Client: A tyrosine lies amid other aromatic rings on one strand-built face of my target, an immunoglobulin V-set domain protein from Sparus aurata. My binder is a nanobody.

Target: LTALIHELFLPLGVGCEELSPDKNEESSLEDSTVTLSYTYSKQADSNDHFFWYQQYPGKPPEFLLYISGLNVTRPAESLKSDTKFSTKLSEEKRGVILQISSAAVTDSVVYYCAVSDFNSHDTENQIR

Starting nanobody: QVQLQESGGGLVQPGGSLRLSCAASGSTFSGNGVGWYRQAPGKQREPVAISLEEDNTAYAEPVKGRFTISRDNAQNKVYLQMNSLKPEDTAVYYCWLLNFRSASDSWGQGTQVTVSS

Predicted complex (target, then binder):
């Protein structure tokens, strides 16, 4: 069984180069735990907000999990009692990790992480 | 279109208290992230308190134990209770709403808090 990550998408206009996937694809056996990771261009701080999405072919991306630069998480409402997905920051807060437990063929889709730094942008560049 | 309006700022002596409130239209605080940020003169805007859910909050170190964020879903408002205020708390305070599904946010216009003897 293979879980694939193909691309980093940054749906907001905040620095497209701030996150890089550590691998473009991950392959795994069924029922194993899969770890997907991105490297952040700097050490995450309290102004950083990370969002994990899952996208099936032909469908819009769906929100899975949020994690802040303070390592505080919030799953999508549909996943609140679900333990399949979890997220954490890497050591020294330079990476963002998604874990997919009990991998299944239906998990072989695209995952990506977006980051927004709502406080570091210049106000001259923000549309109000 | 989401609009946020803060109120409750003002001048207060050190050690005093203020309660800020934020009303929203065009969206709800329920189901979304909420927070308060502040910006002192000559400094960047910084987070003060963030609530991802009613029981999931985080505070900046300088305000821990002194400030409390809360929600009132029935009135679609959020609050920041500010106790034991210090001169270094002087800033414009902004209400903030985060939509987890779209990774987008909204800001209020800010309310001035001045702590001076």
């Amino acid at each position: 069984l293979t879980a694939l990550i193909h691309e980093l998408f940054l749906p907001l206009g905040v620095g497209c180069e701030e996150l890089s996937p550590d691998k473009n694809e991950e392959s795994s056996l069924e029922d194993s735990t899969v770890t997907l990771s991105y490297t952040y261009s700097k050490q995450a701080d309290s102004n950083d907000h990370f969002f994990w999405y899952q996208q099936y072919p032909g469908k819009p991306p769906e929100f899975l999990l949020y994690i802040s630069g303070l390592n505080v998480t919030r799953p999508a409402e549909s996943l609140k009692s679900d333990t399949k997905f979890s997220t954490k920051l890497s050591e020294e807060k330079r990476g963002v990790i998604l874990q997919i437990s009990s991998a299944a063929v239906t998990d072989s889709v695209v995952y990506y992480c977006a980051v927004s730094d709502f406080n570091s942008h210049d106000t001259e560049n923000q549309i109000r | 279109q989401v609009q946020l309006q803060e109120s409750g700022g003002g001048l207060v002596q050190p050690g005093g208290s203020l309660r800020l409130s934020c009303a929203a239209s065009g969206s709800t605080f329920s189901g979304n992230g909420v927070g308060w940020y502040r910006q002192a003169p000559g400094k960047q805007r910084e987070p003060v308190a963030i609530s991802l859910e009613e029981d999931n909050t985080a505070y900046a170190e300088p305000v821990k134990g002194r400030f409390t964020i809360s929600r009132d879903n029935a009135q679609n408002k959020v609050y920041l209770q500010m106790n034991s205020l210090k001169p270094e708390d002087t800033a414009v305070y902004y209400c903030w709403l985060l939509n987890f599904r779209s990774a987008s946010d909204s800001w209020g216009q800010g309310t001035q808090v001045t702590v001076s003897s």

Consultant: That is target Y66, numbering each chain sequentially rather than by an antibody scheme. Every structure and outcome here is inferred by computation, not measured. Each step edits the incumbent, the best nanobody so far.

Client: First is N56S in CDR2, where the asparagine hydrogen-bonds to the backbone of target T73. What is the predicted effect on binding?

Consultant: Decline. The variant has no reliable modelled placement. Serine may be too short to reach that backbone. The starting design remains the incumbent.

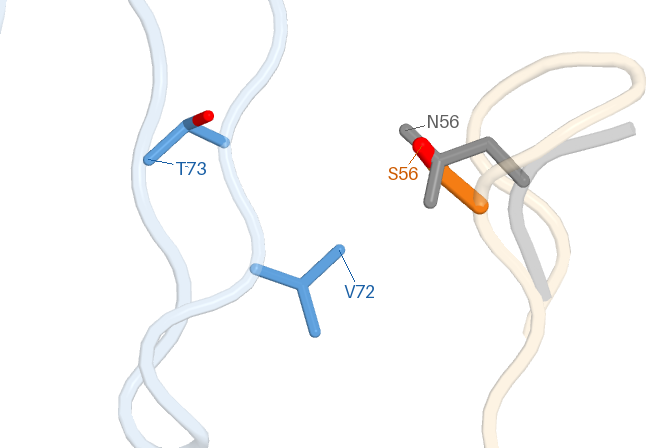
N56S beside target V72 and T73, with the old side chain gray, the new one orange and target residues blue. Here and below, any dashes link polar atoms that lie close in one sampled model; the description keeps to bonds found in a majority of the models.

Client: What does F100Y/R101D/D105S in CDR3 do to the interaction? F100 rests against target F63, Y66 and R74, R101 grazes target Y53 and F63, and D105 meets target F118.

Consultant: It is predicted to tighten it, and becomes the incumbent. Y100 keeps those neighbors, adds target F51 and bonds through its backbone to target Y53. D101 and S105 keep their predecessors' contacts, while binder L52 loses a backbone bond to target R74. Fuller aromatic packing may help, as may removing a charge beside F118.

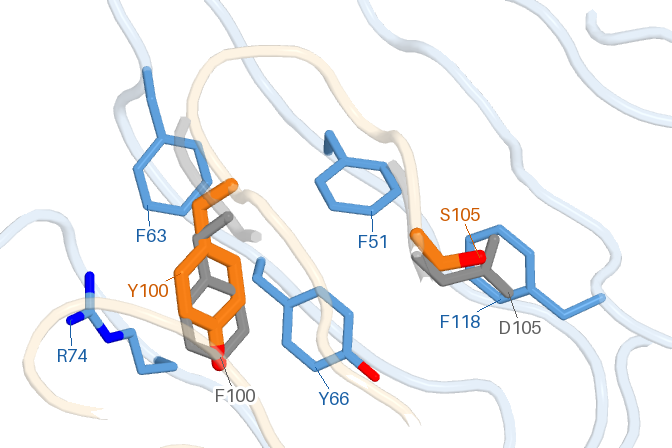
F100Y and D105S with target F51, F63, Y66, R74 and F118.

Client: E53 in CDR2 forms salt bridges with target R74 and K80. In CDR3, W96 lies against target H49 and F118, while A103 touches target F51 and makes backbone bonds to target Y53 and S116. Can E53D/W96V/A103L out-bind the incumbent?

Consultant: No, it is predicted to fall far short, without a credible docked arrangement. Valine could leave a hollow where the tryptophan sits, or leucine could crowd the alanine's niche.

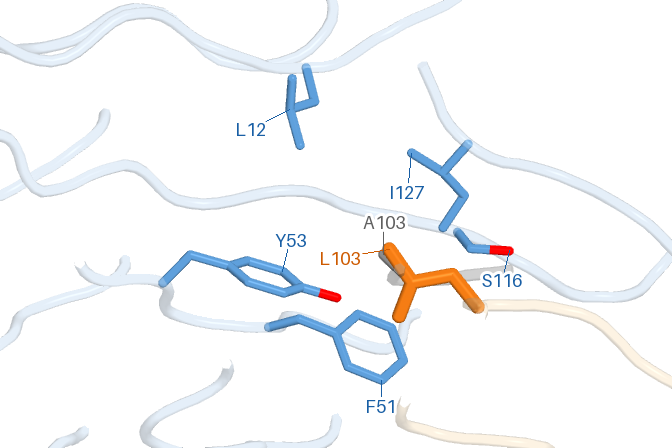
A103L with target L12, F51, Y53, S116 and I127.

Client: S104 in CDR3 has no lasting target contact. True or false: S104T boosts predicted affinity.

Consultant: True, and it is carried forward. T104 only brushes target F118, and binder Y100 loses touch with target F51, so contacts hardly explain the gain. The branched side chain might steady the loop.

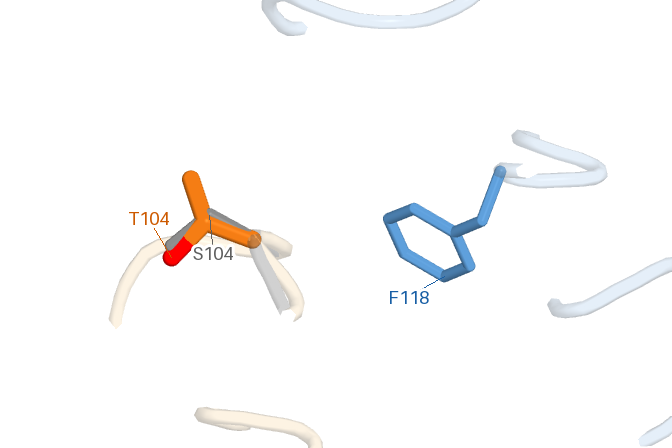
S104T near target F118.

Client: Does N32H/L52I/S105N make a better or worse binder? N32 in CDR1 has no regular partner, L52 in CDR2 covers target Y66, V72, T73 and R74, and S105 meets target F118.

Consultant: A much worse one, by prediction. H32 stays unengaged, I52 drops T73, and N105 still meets F118. However, binder W96 and L98 both lose F118, so loosened packing around that ring may be the cost.

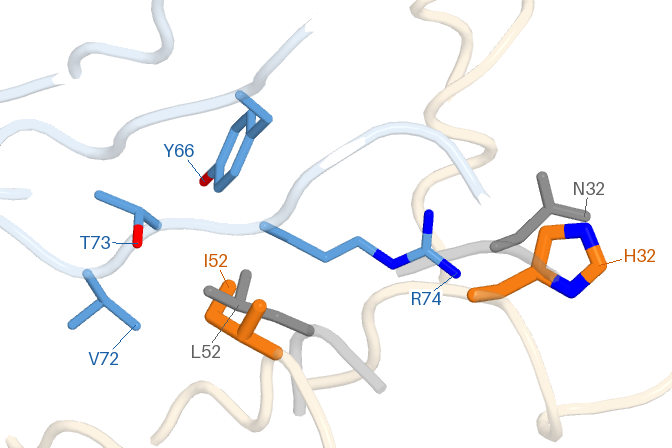
L52I and N32H, with target Y66, V72, T73 and R74.

Client: N32 still has no partner, and S102 in CDR3 skims target Y53. What is your prediction for N32K/S102Y?

Consultant: Improvement. This is the new incumbent, although K32 finds no steady partner and Y102 only skims Y53 too. The contacts leave the gain unexplained.

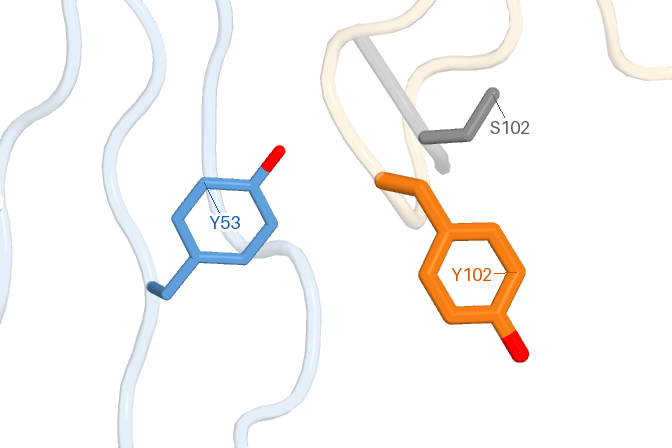
S102Y near target Y53.

Client: L98 in CDR3 nestles among target F51, Y66 and F118. How does L98V affect the interaction?

Consultant: It loosens it greatly in the prediction. V98 retains only F51 and the nanobody shifts, costing binder R45 its backbone bond to target N119 and binder A58 its contact with target V72. Valine's shape probably cannot span this aromatic pocket.

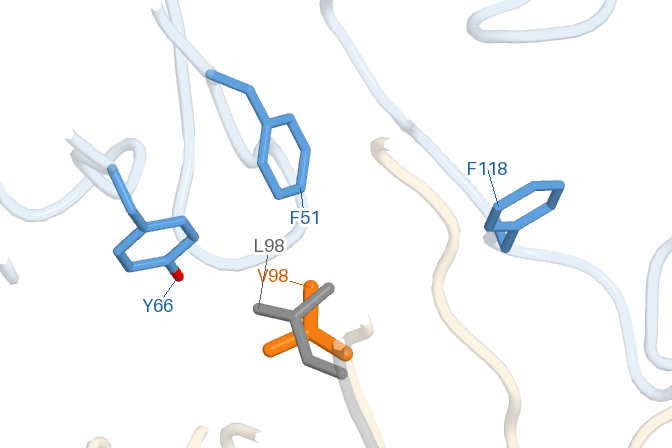
L98V with target F51, Y66 and F118.

Client: Can E53Q/L98F beat the incumbent? E53 pairs with target R74 and K80, and L98 occupies that same pocket.

Consultant: No, it is expected to trail by a wide margin, and no trustworthy pose emerges. Neutral glutamine cannot form salt bridges, and phenylalanine may be too bulky. Either could be responsible.

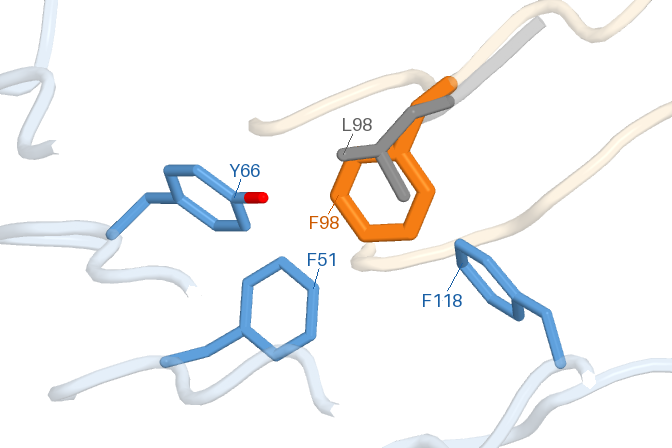
L98F with target F51, Y66 and F118.

Client: True or false: L52Y/L98F/D101G raises affinity. L52 lies on target Y66, V72 and R74, L98 fills the pocket, and D101 grazes target Y53 and F63.

Consultant: False; predicted affinity drops sharply and the pose moves. F98 keeps the pocket contacts, but Y52 leaves Y66 and R74 for target S68, L70, V72 and the S46 backbone. G101 bonds backbone to backbone with target E77, while binder E53 stops packing against R74. The larger rings may force a poorer seating.

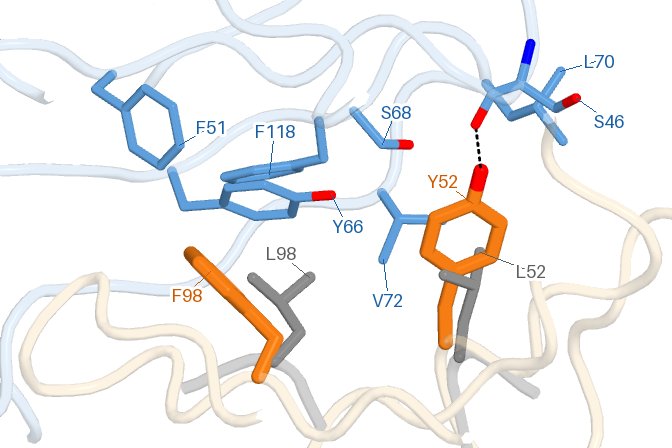
L52Y and L98F, with the old binder laid onto the new pose, among target S46, F51, Y66, S68, L70, V72 and F118.

Client: Y102 lightly touches target Y53, and S105 sits against target F118. Is Y102W/S105T better or worse?

Consultant: Far worse, as modelled. Both new residues keep those contacts, but binder Y37 and W96 lose target H49, and binder A58 loses target V72. Extra bulk in CDR3 may disturb the fit elsewhere.

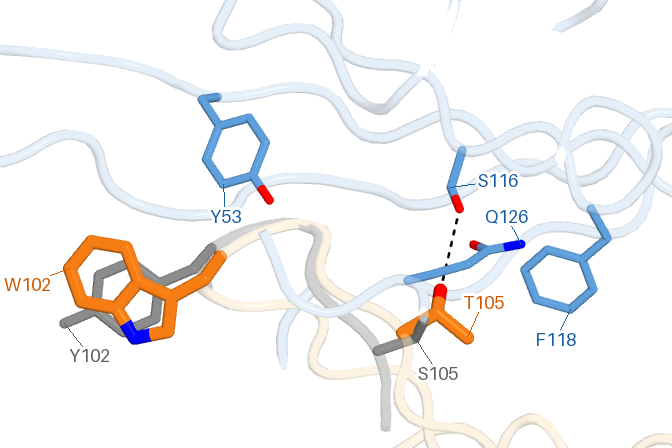
S105T and Y102W with target Y53, S116, F118 and Q126.

Client: L98I replaces the leucine between target F51, Y66 and F118 with its isomer. A verdict on the predicted result?

Consultant: Decline, and a steep one. I98 reaches the same rings and binder A103 gains packing with target Y53, yet the nanobody shifts, losing the same R45 and A58 contacts as with valine. Both replacements branch next to the backbone, which suggests that shape matters beyond hydrophobicity.

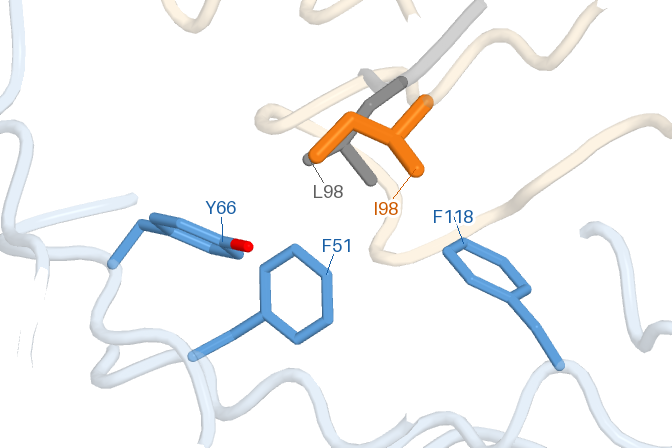
L98I with target F51, Y66 and F118.

Client: What does I50L/E53D in CDR2 do? I50 brushes target H49, and E53 bridges target R74 and K80 near the like-charged target E77.

Consultant: It tightens the predicted interaction and takes over as incumbent. L50 also brushes target Y66. D53 keeps both bridges and nestles against K80, though still near E77. Binder D55 now pairs with K80 and binder A58 reaches target L70, while binder N56 gives up its bond to target T73. The shorter acid may draw the loop toward the positive charges.

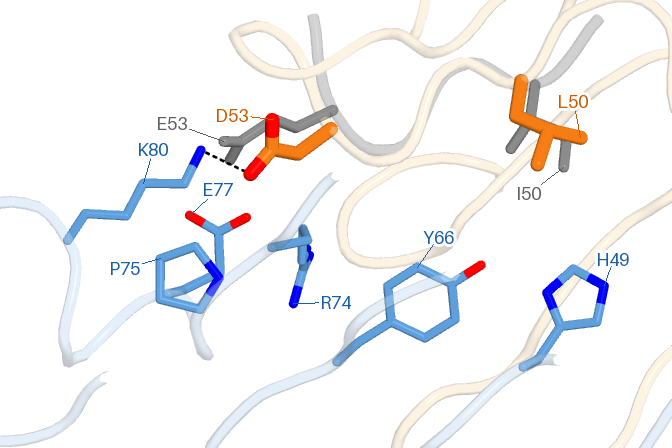
E53D and I50L with target H49, Y66, R74, P75, E77 and K80.

Client: Can D53E/Y100F outdo that? D53 holds target R74 and K80, and Y100 now contacts target F51, F63, Y66 and R74.

Consultant: No, it falls short in the prediction. E53 holds only K80, binder D55 loses its salt bridge, and F100 loses F51 while keeping its backbone bond to target Y53. Binder N56 regains its bond to target T73, but that apparently cannot offset the weaker charge pairing or ring packing.

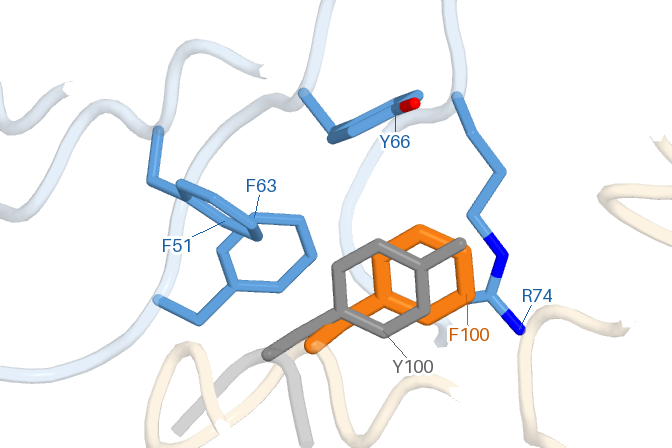
Y100F with target F51, F63, Y66 and R74.

Client: True or false: L52S/A58S in CDR2 increases affinity. L52 covers target Y66, V72 and R74, and A58 touches target L70 and V72.

Consultant: False; computed affinity goes down. S52 and S58 bond to the backbones of target T73 and L70 respectively, but S52 loses Y66. The salt bridges from binder D53 to target R74 and binder D55 to target K80 disappear. Small polar groups seem a poor trade on this hydrophobic patch.

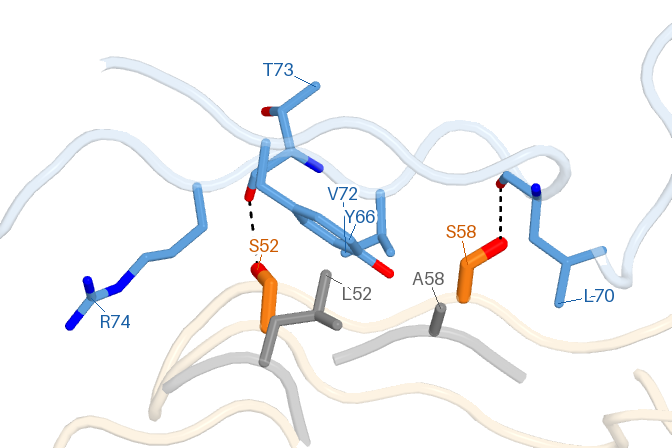
L52S and A58S with target Y66, L70, V72, T73 and R74.

Client: Is L52I/T57H/A103I better or worse? L52 covers that patch, T57 in CDR2 skims target V72, and A103 touches target F51 with a backbone bond to target Y53.

Consultant: Predicted to be much worse, with no dependable binding arrangement. Isoleucine may misfit at 52 or crowd 103, but no edit is isolated here.

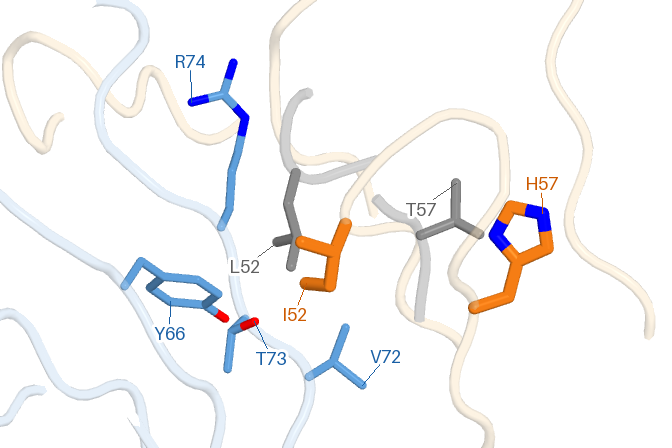
L52I and T57H with target Y66, V72, T73 and R74.

Client: Which design is best overall?

Consultant: The one carrying N32K/I50L/E53D/F100Y/R101D/S102Y/S104T/D105S. It is predicted to bind far better than the start, with a confidently modelled interface.

Final nanobody: QVQLQESGGGLVQPGGSLRLSCAASGSTFSGKGVGWYRQAPGKQREPVALSLDEDNTAYAEPVKGRFTISRDNAQNKVYLQMNSLKPEDTAVYYCWLLNYDYATSSWGQGTQVTVSS

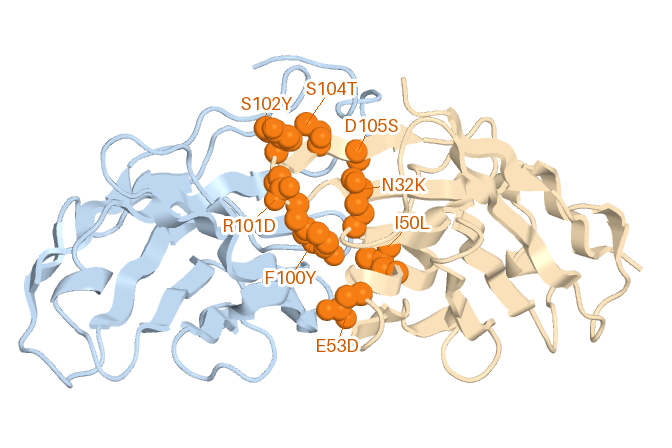
The final complex, with the target pale blue, the binder pale orange and side chains differing from the start as orange spheres.

Client: So what does this target want from a binder?

Consultant: The predictions favor hydrophobic side chains shaped to its aromatic face. The clearest case is leucine at binder 98, between target F51, Y66 and F118. Alongside it, they favor Y100 among the target's rings and R74, W96 against target H49 and F118, and L52 and A58 on the patch around target V72. Framework Y37 bonds to target H49 and W107 to the F118 backbone. Target R74 and K80 suit acids, here binder D53 and D55. Small residues at binder 103 and 105 and threonine at 104 complete the fit.

Avoid valine or isoleucine at binder 98 and serine at 56. Replacing L52 or W96, neutralizing 53, putting phenylalanine at 98, or enlarging A103 or S105 also looks unfavorable, though that evidence comes only from combined edits.